Editing a helical minibinder against DivIVA

The target is a DivIVA domain-containing protein from Bacillota.

Target sequence: MESKFDIKRRGYDKAQVDEYILNLTRNYERSLAAQRDRIESMKAEIAAKEKLLQEYISRKESITNSITQAVEKAKQIEYTAKVRYALEGERLAMFSSKWVRYCESMTNAVDKNLLQNAKNYVESAKKQIEEGLSADLNLGAYLGEAAEIYETEKGRLAAIKKRD

Starting binder: MLKRFLRRQKKLDKIFDKGDELKELIDDYADETKRRGSKSRKAKKLEREINEKGEDLKDDIKDYGKTTKKDLKKDKRELRRFRRR

Computed backbone of the complex, before any changes:
Amino acid sequence: MESKFDIKRRGYDKAQVDEYILNLTRNYERSLAAQRDRIESMKAEIAAKEKLLQEYISRKESITNSITQAVEKAKQIEYTAKVRYALEGERLAMFSSKWVRYCESMTNAVDKNLLQNAKNYVESAKKQIEEGLSADLNLGAYLGEAAEIYETEKGRLAAIKKRD
Amino acid sequence: MLKRFLRRQKKLDKIFDKGDELKELIDDYADETKRRGSKSRKAKKLEREINEKGEDLKDDIKDYGKTTKKDLKKDKRELRRFRRR
């Protein structure tokens, strides 16, 4: 290092020292410029990755909300279906009860054979409706669950009943 | 699901209306047998009408039962599809 300069009467050659310093300065400036370029490239990469990450987060939130809404919708649809079958069951029970009471009130006023024929039509109706509702193996449990939901949620069912 | 439910309610409404019509015929028969006996021409006509209305009601109920069976199967399939998401 120190031997890079010619020795003159009282020290190193001034022109050689000046040239060495200039070259050294240029080399450092090139290195600093390269480092600045690397830093700017890394900043751009970080910014691009941050944008992509925010897009993924937003997309994940949207998918999660859609799944949550779909699950809640499915529960509402299932609940509504069960309530409707319970209401049908209630309508059938009321029909059967009214008809049985009517037939009992007519026992002394009308011929027994005619009442028995009319009663047979109603019993056939009740039996066929029950068979239609129970044609699937799960029907009894399904109707039982709907009846329990109906008893628990009577306030929510009031709007449906008011239309009848 | 809603359309199937409403269709079944219309079928039940018709069944119940025919039940009320059948009750009216039976009431008329009861009045006629009180006045003129069960062998009167009007009583025999009413008896025939009661039996005809009864068979018509039976057929409507059978149709409702078939419809309900099919609708329950469809509703169960739809509910299973919603739960699998």

Every structure and binding effect here is computed, not measured.

1. Which way does binding move with Leu2 to Lys, Lys23 to Ala and Leu79 to Ala? Binder Leu2 and Lys23 (helix 1) meet target Arg84 and Trp99/Tyr102, respectively; Leu79 (helix 2) meets target Ile77 and Glu78. Result: Downward, predicted binding deteriorates. Ala23 keeps its contacts, but Lys2 and Ala79 only graze the target, suggesting lost hydrophobic packing.

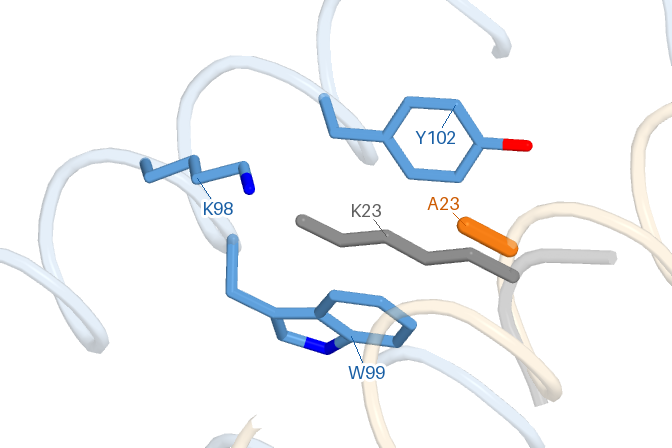
Lys23 to Ala near target Lys98, Trp99 and Tyr102, with the old side chain gray, the new orange and target residues blue. Dashes in these pictures mark polar contacts in a single prediction; the text counts only contacts that most of the models share.

2. Is binding lost with Leu12 to Tyr, Phe16 to Trp and Leu79 to Tyr? In helix 1, Leu12 skims the target and Phe16 rests on its Arg91 and Phe95; Leu79 meets target Ile77 and Glu78. Result: Yes, predicted binding declines. Tyr12 gains contacts, but Trp16 leaves Arg91 and Tyr79 leaves Ile77. The larger rings may fit poorly.

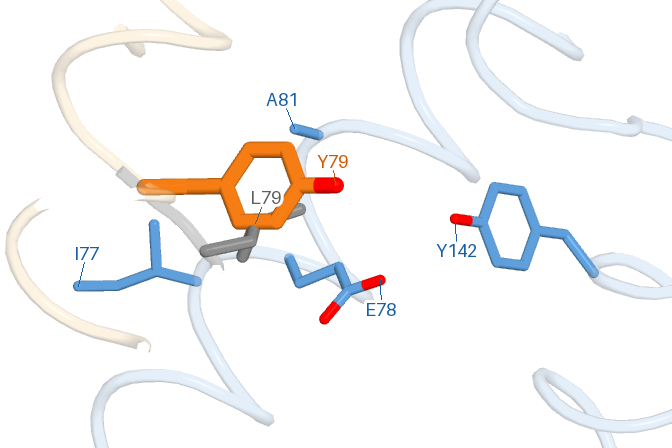
Leu79 to Tyr near target Ile77, Glu78, Ala81 and Tyr142.

3. Would Arg8 to Met, Glu47 to Arg and Ile50 to Leu hurt binding? Arg8 (helix 1) lies against target Tyr85 and salt-bridges Glu88. In helix 2, Ile50 touches target Leu114, while Glu47 has no steady partner. Result: Yes, it's predicted to hurt badly. The variant cannot be placed reliably on the target. Methionine cannot form that salt bridge, which is one possible cause.

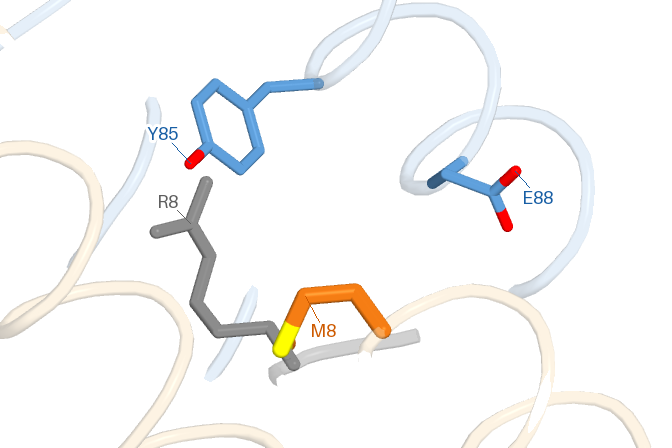
Arg8 to Met near target Tyr85 and Glu88.

4. How does binding shift with Phe5 to Gln, Leu22 to Phe and Tyr29 to Val? These helix 1 residues contact target Arg84, Trp99 and Val110/Leu114, respectively. Result: Predicted binding deteriorates. Gln5 hydrogen-bonds to Arg84 and Phe22 adds target Ala118, but Val29 seems too short to cover its hydrophobic partners.

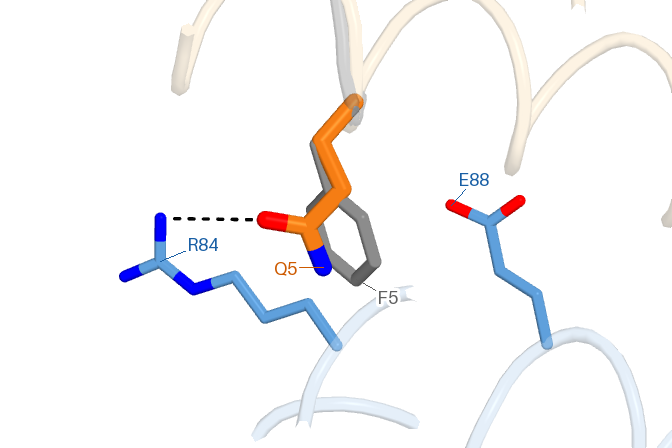
Phe5 to Gln near target Arg84 and Glu88, with the old binder overlaid on the new pose.

5. Is binding lost with Lys23 to Arg, Lys58 to Glu and Leu72 to Lys? Lys23 meets target Trp99 and Tyr102. In helix 2, Lys58 has no steady contact and Leu72 rests on target Tyr85. Result: No, a gain is predicted, and this becomes the parent sequence. Arg23 keeps Tyr102 and Glu58 reaches target Tyr121. Lys72 holds Tyr85 and hydrogen-bonds to the backbone of target Leu133, so its greasy stem and polar tip may both help.

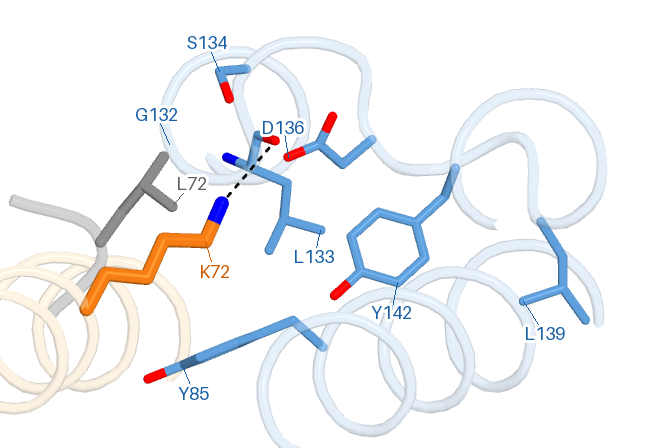
Leu72 to Lys near target Tyr85, Gly132, Leu133 and Asp136.

6. Would Leu22 to Gln, Asp27 to Thr and Glu58 to Arg hurt binding? Leu22 touches target Trp99, Asp27 (helix 1) packs against and hydrogen-bonds to target Tyr102, and Glu58 meets target Tyr121. Result: Yes, it's predicted to hurt. Gln22 gains a hydrogen bond to Tyr121, but Thr27 keeps only its hydrogen bond and Arg58 hardly reaches Tyr121. Thinner packing on both tyrosines may be responsible.

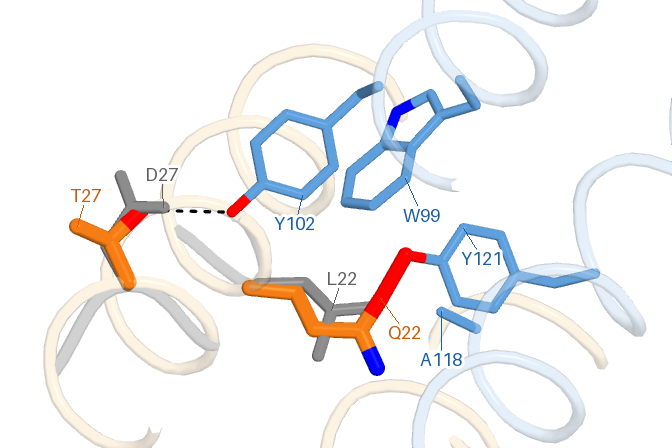
Asp27 to Thr and Leu22 to Gln near target Trp99, Tyr102 and Tyr121, with the old binder overlaid.

7. Which way does binding go with Asp27 to Leu, Glu58 to Asp and Lys72 to Met? The parent residues engage target Tyr102, Tyr121 and Tyr85/Leu133, respectively. Result: Downward, by prediction. Asp58 adds a hydrogen bond to target Ser124, but Leu27 moves to target Met106 and Met72 leaves Leu133. Both nonpolar replacements give up hydrogen bonds, a plausible cost.

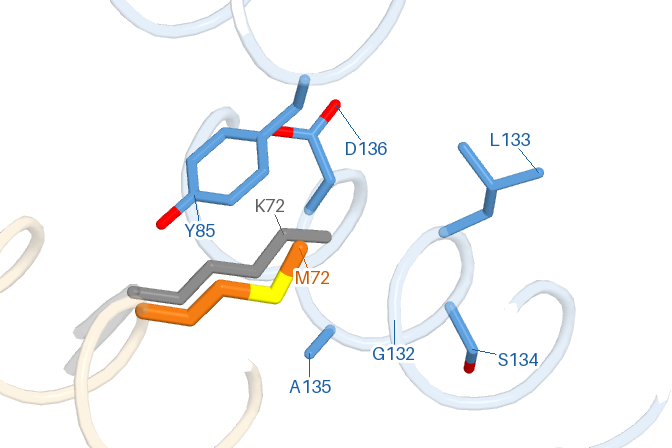
Lys72 to Met near target Tyr85, Leu133 and Asp136.

8. Is binding lost with Leu2 to Glu and Leu79 to Ile? Leu2 now only brushes target Arg84, and Leu79 sits against target Ile77 and Glu78. Result: No, predicted binding improves, and both edits enter the parent sequence. Glu2 salt-bridges target Arg84 and Arg156, while Ile79 preserves the packing. Charge pairing may help, though neither edit is tested alone.

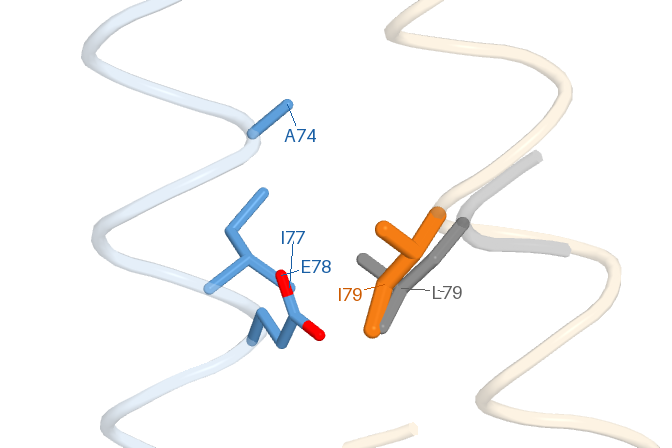
Leu79 to Ile near target Ala74, Ile77 and Glu78.

9. Would Glu55 to Ile and Arg83 to Tyr hurt binding? In helix 2, Glu55 touches target Tyr121, while Arg83 touches target Ala74 and salt-bridges Glu78. Result: No, likely no real effect, so the parent sequence stays. The packing survives, and Tyr83's hydrogen bond to Glu78 may stand in for the salt bridge.

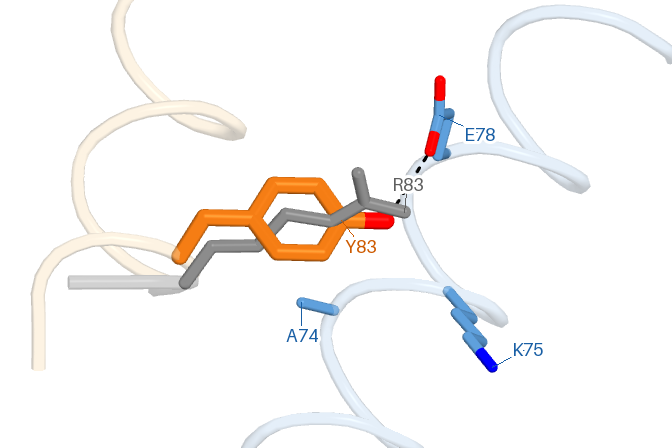
Arg83 to Tyr near target Ala74, Lys75 and Glu78.

10. How does binding respond to Asn51 to Leu, Leu57 to Tyr and Glu58 to Ala? Along helix 2, Asn51 hydrogen-bonds to target Tyr121, Leu57 touches target Phe95, and Glu58 leans on Tyr121. Result: Predicted binding deteriorates. Tyr57 adds target Trp99 and Ala58 keeps Tyr121, but Leu51 loses contact and binder Glu2's bridge to target Arg84 disappears. Those losses may outweigh the gain.

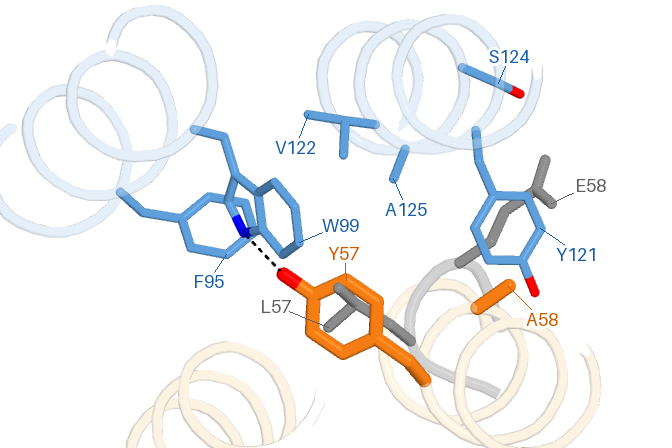
Leu57 to Tyr and Glu58 to Ala near target Phe95, Trp99 and Tyr121.

11. Is binding lost with Leu12 to Thr, Glu58 to Pro and Arg83 to Glu? Leu12 lies on target Glu88 and Arg91, Glu58 meets target Tyr121, and Arg83 pairs with target Glu78. Result: Yes, predicted binding declines. Thr12 trades packing for a hydrogen bond to Arg91, and Pro58 shifts to target Asn120. Glu83 now faces another acid, where repulsion is likely.

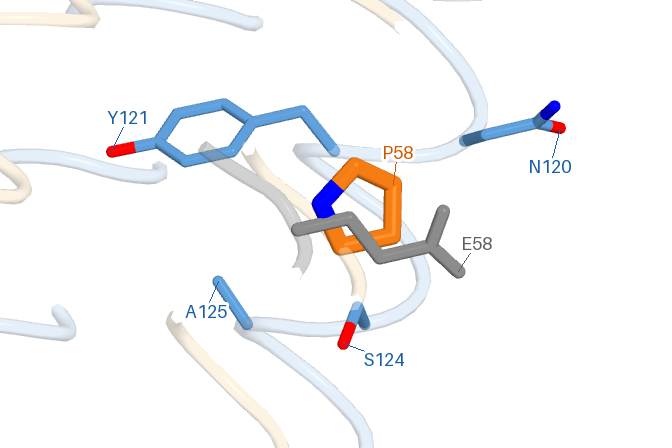
Glu58 to Pro near target Asn120, Tyr121 and Ser124.

12. Would Asp27 to Glu and Thr68 to Ile hurt binding? Asp27 hydrogen-bonds to target Tyr102, and Thr68 (helix 2) touches target Tyr85 and Leu133. Result: No, little change is predicted, and neither edit is kept. Both retain their partners, probably because one remains acidic and the other branched.

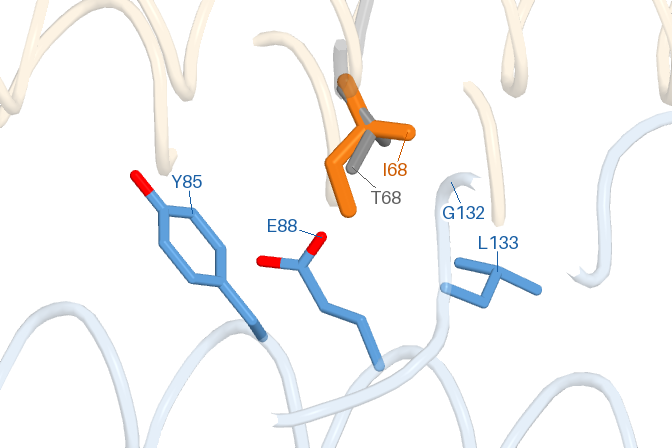
Thr68 to Ile near target Tyr85, Glu88 and Leu133.

13. Which way does binding move with Ile50 to Ser, Leu57 to Gly and Asp71 to Trp? In helix 2, Ile50 and Leu57 cover target Leu114 and Phe95, and Asp71 makes a backbone hydrogen bond with target Tyr85. Result: Downward, predicted binding deteriorates. All three replacements merely skim the target. Serine and glycine remove hydrophobic surface, and glycine may also loosen the helix.

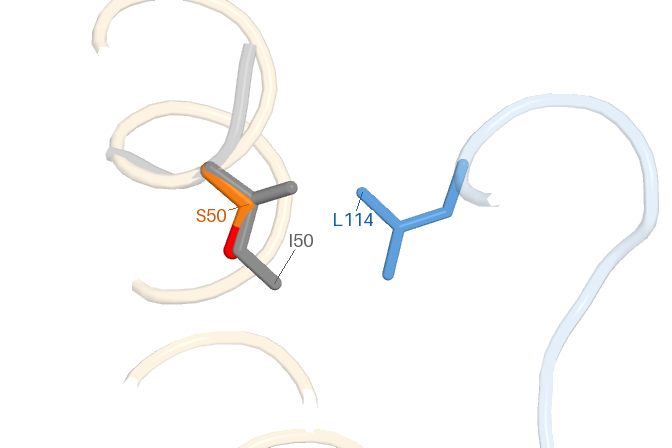
Ile50 to Ser near target Leu114.

14. Is binding lost with Ala30 to Tyr and Gly54 to Gln? Ala30 (helix 1) grazes target Met106, Ala109 and Val110; Gly54 (helix 2) grazes target Tyr121. Result: Yes, a decline is predicted. Tyr30 packs against target Met106, Val110 and Leu115, and Gln54 hydrogen-bonds to target Ser124. However, binder Tyr29 leaves Val110 and binder Ile61 leaves target Ala125, so the added bulk may disturb the fit.

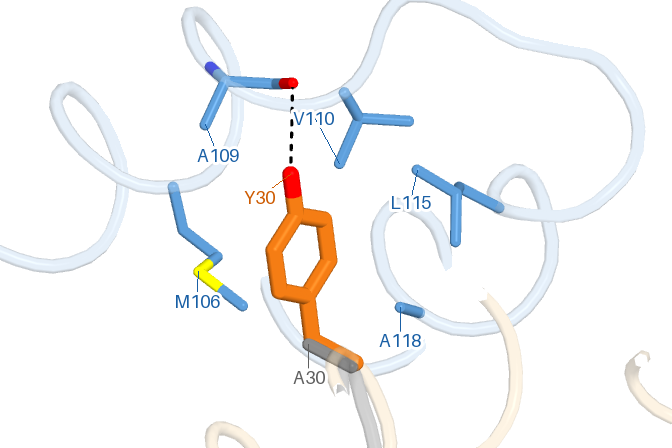
Ala30 to Tyr near target Met106, Ala109, Val110 and Leu115, with the old binder overlaid.

15. Would Asp60 to Ser, Ile61 to Pro and Phe82 to Leu hurt binding? In helix 2, Asp60 has no steady partner, Ile61 touches target Val122 and Ala125, and Phe82 touches target Ala74. Result: No, it should actually help, and this variant becomes the parent sequence. Ser60 stays off the target, Pro61 meets its Ala125, Gln128 and Ile129, and Leu82 adds its Lys73. Binder Leu12 and Ile15 also reach Ile129. Proline often bends helices, which might improve the fit here.

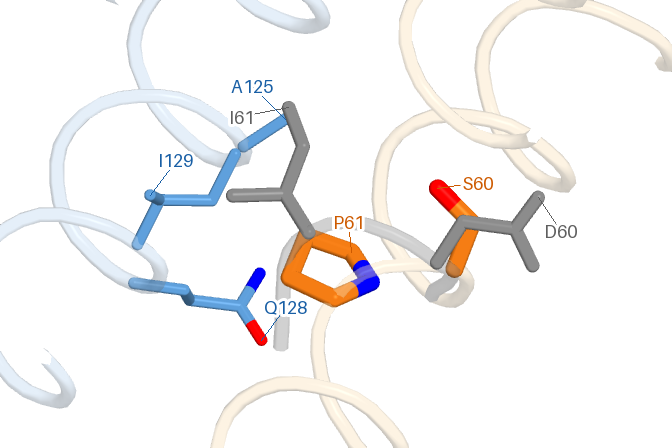
Ile61 to Pro and Asp60 to Ser near target Ala125, Gln128 and Ile129, with the old binder overlaid.

16. How does binding shift with Lys69 to Arg, Lys72 to Gln and Glu78 to Ala? In helix 2, Lys69 has no steady contact, Lys72 engages target Tyr85, Ala135 and the Leu133 backbone, and binder Glu78 touches target Ile77. Result: No clear change is predicted, and the parent sequence stands. Arg69 and Ala78 make no steady contacts. Gln72 hydrogen-bonds to the backbone of target Gly132, perhaps replacing lysine's bond.

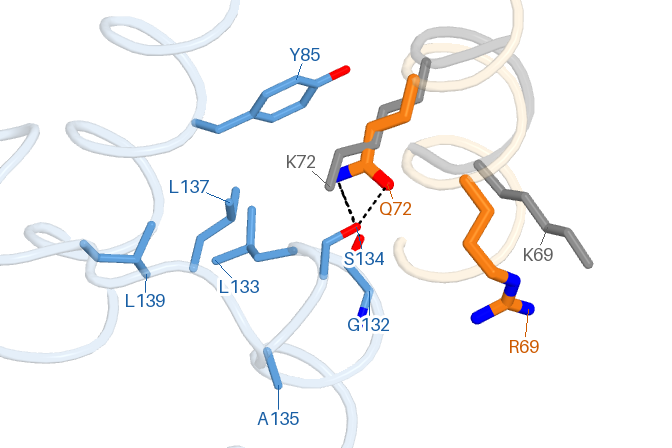
Lys72 to Gln and Lys69 to Arg near target Tyr85, Gly132 and Leu133.

17. Is binding lost with Phe16 to Leu, Lys69 to Arg and Lys72 to Leu? Phe16 spans target Arg91, Leu92 and Phe95, Lys69 lacks a partner, and Lys72 links target Tyr85 to the Leu133 backbone. Result: Yes, predicted binding declines. Leu16 keeps only Phe95 and Leu72 only Tyr85. Arg69 also appears in the neutral variant 16, so the two leucines are likelier causes.

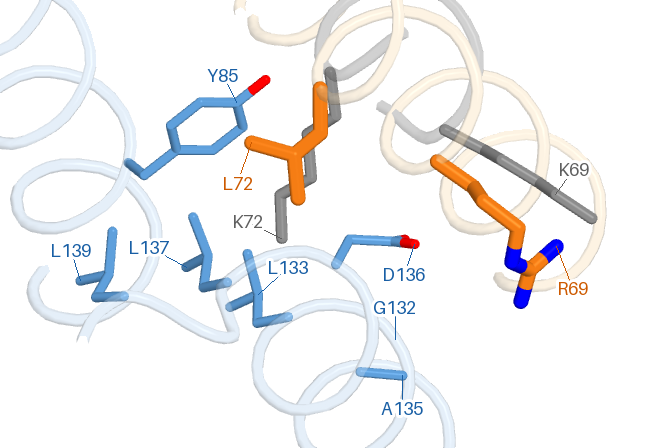
Lys72 to Leu and Lys69 to Arg near target Tyr85, Leu133 and Ala135.

18. Would Leu22 to Lys, Glu47 to Asp and Lys72 to Gln hurt binding? Leu22 touches target Trp99, Glu47 now touches target Leu114, and Lys72 engages target Tyr85, Leu133 and Ala135. Result: Yes, it's predicted to hurt badly. Lys22 brings a charge against Trp99, and the shorter Asp47 scarcely reaches Leu114. Gln72 hydrogen-bonds to the target backbone and is tolerated in variant 16, so suspicion falls on the other two edits.

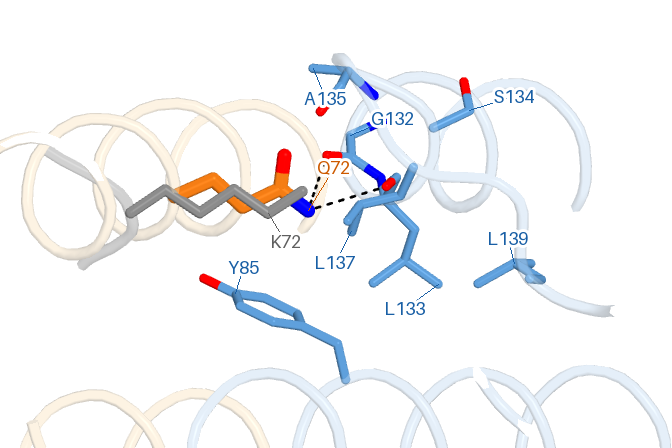
Lys72 to Gln near target Tyr85, Gly132 and Leu133.

The best design is variant 15, which also carries the edits of variants 5 and 8. It has a confidently modelled interface and is predicted to bind far better than the starting binder.

Final binder: MEKRFLRRQKKLDKIFDKGDELRELIDDYADETKRRGSKSRKAKKLEREINEKGEDLEDSPKDYGKTTKKDKKKDKREIRRLRRR

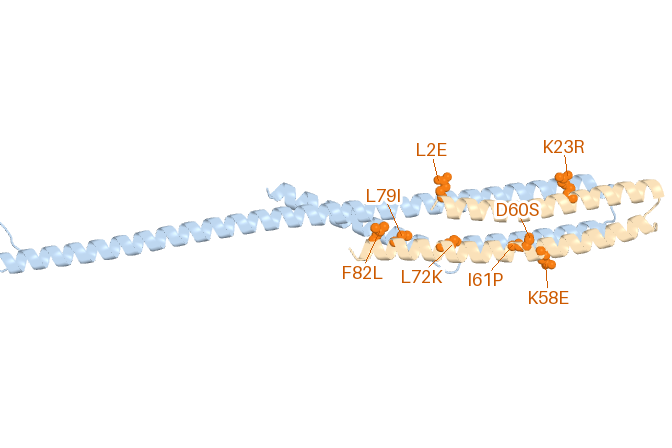
The final complex, with the target pale blue, the binder pale orange and side chains changed from the start as orange spheres.

What does this target want? Edits come in groups, so preferences at single positions are inferences. The predictions favor hydrophobic cover along its helices: binder Phe16 on target Leu92 and Phe95, Leu22 and Ile26 on Trp99, Tyr29 and Ile50 on Leu114, Leu57 and Pro61 around Ala125, and a medium aliphatic residue at 79 on Ile77.

Around that packing, they favor matched polar groups: binder Arg8 against target Glu88, Asp13 against Arg91, an acid at 27 for Tyr102, Glu58 by Tyr121 and Ser124, and Lys or possibly Gln at 72 for the backbone near Leu133.

They disfavor shrinking the hydrophobic anchors, replacing Leu22, putting larger aromatics at 16, 30 or 79, making 27 or 72 nonpolar, and placing an acid at 83 beside target Glu78. New contacts alone do not ensure better predicted binding, especially when existing ones are displaced.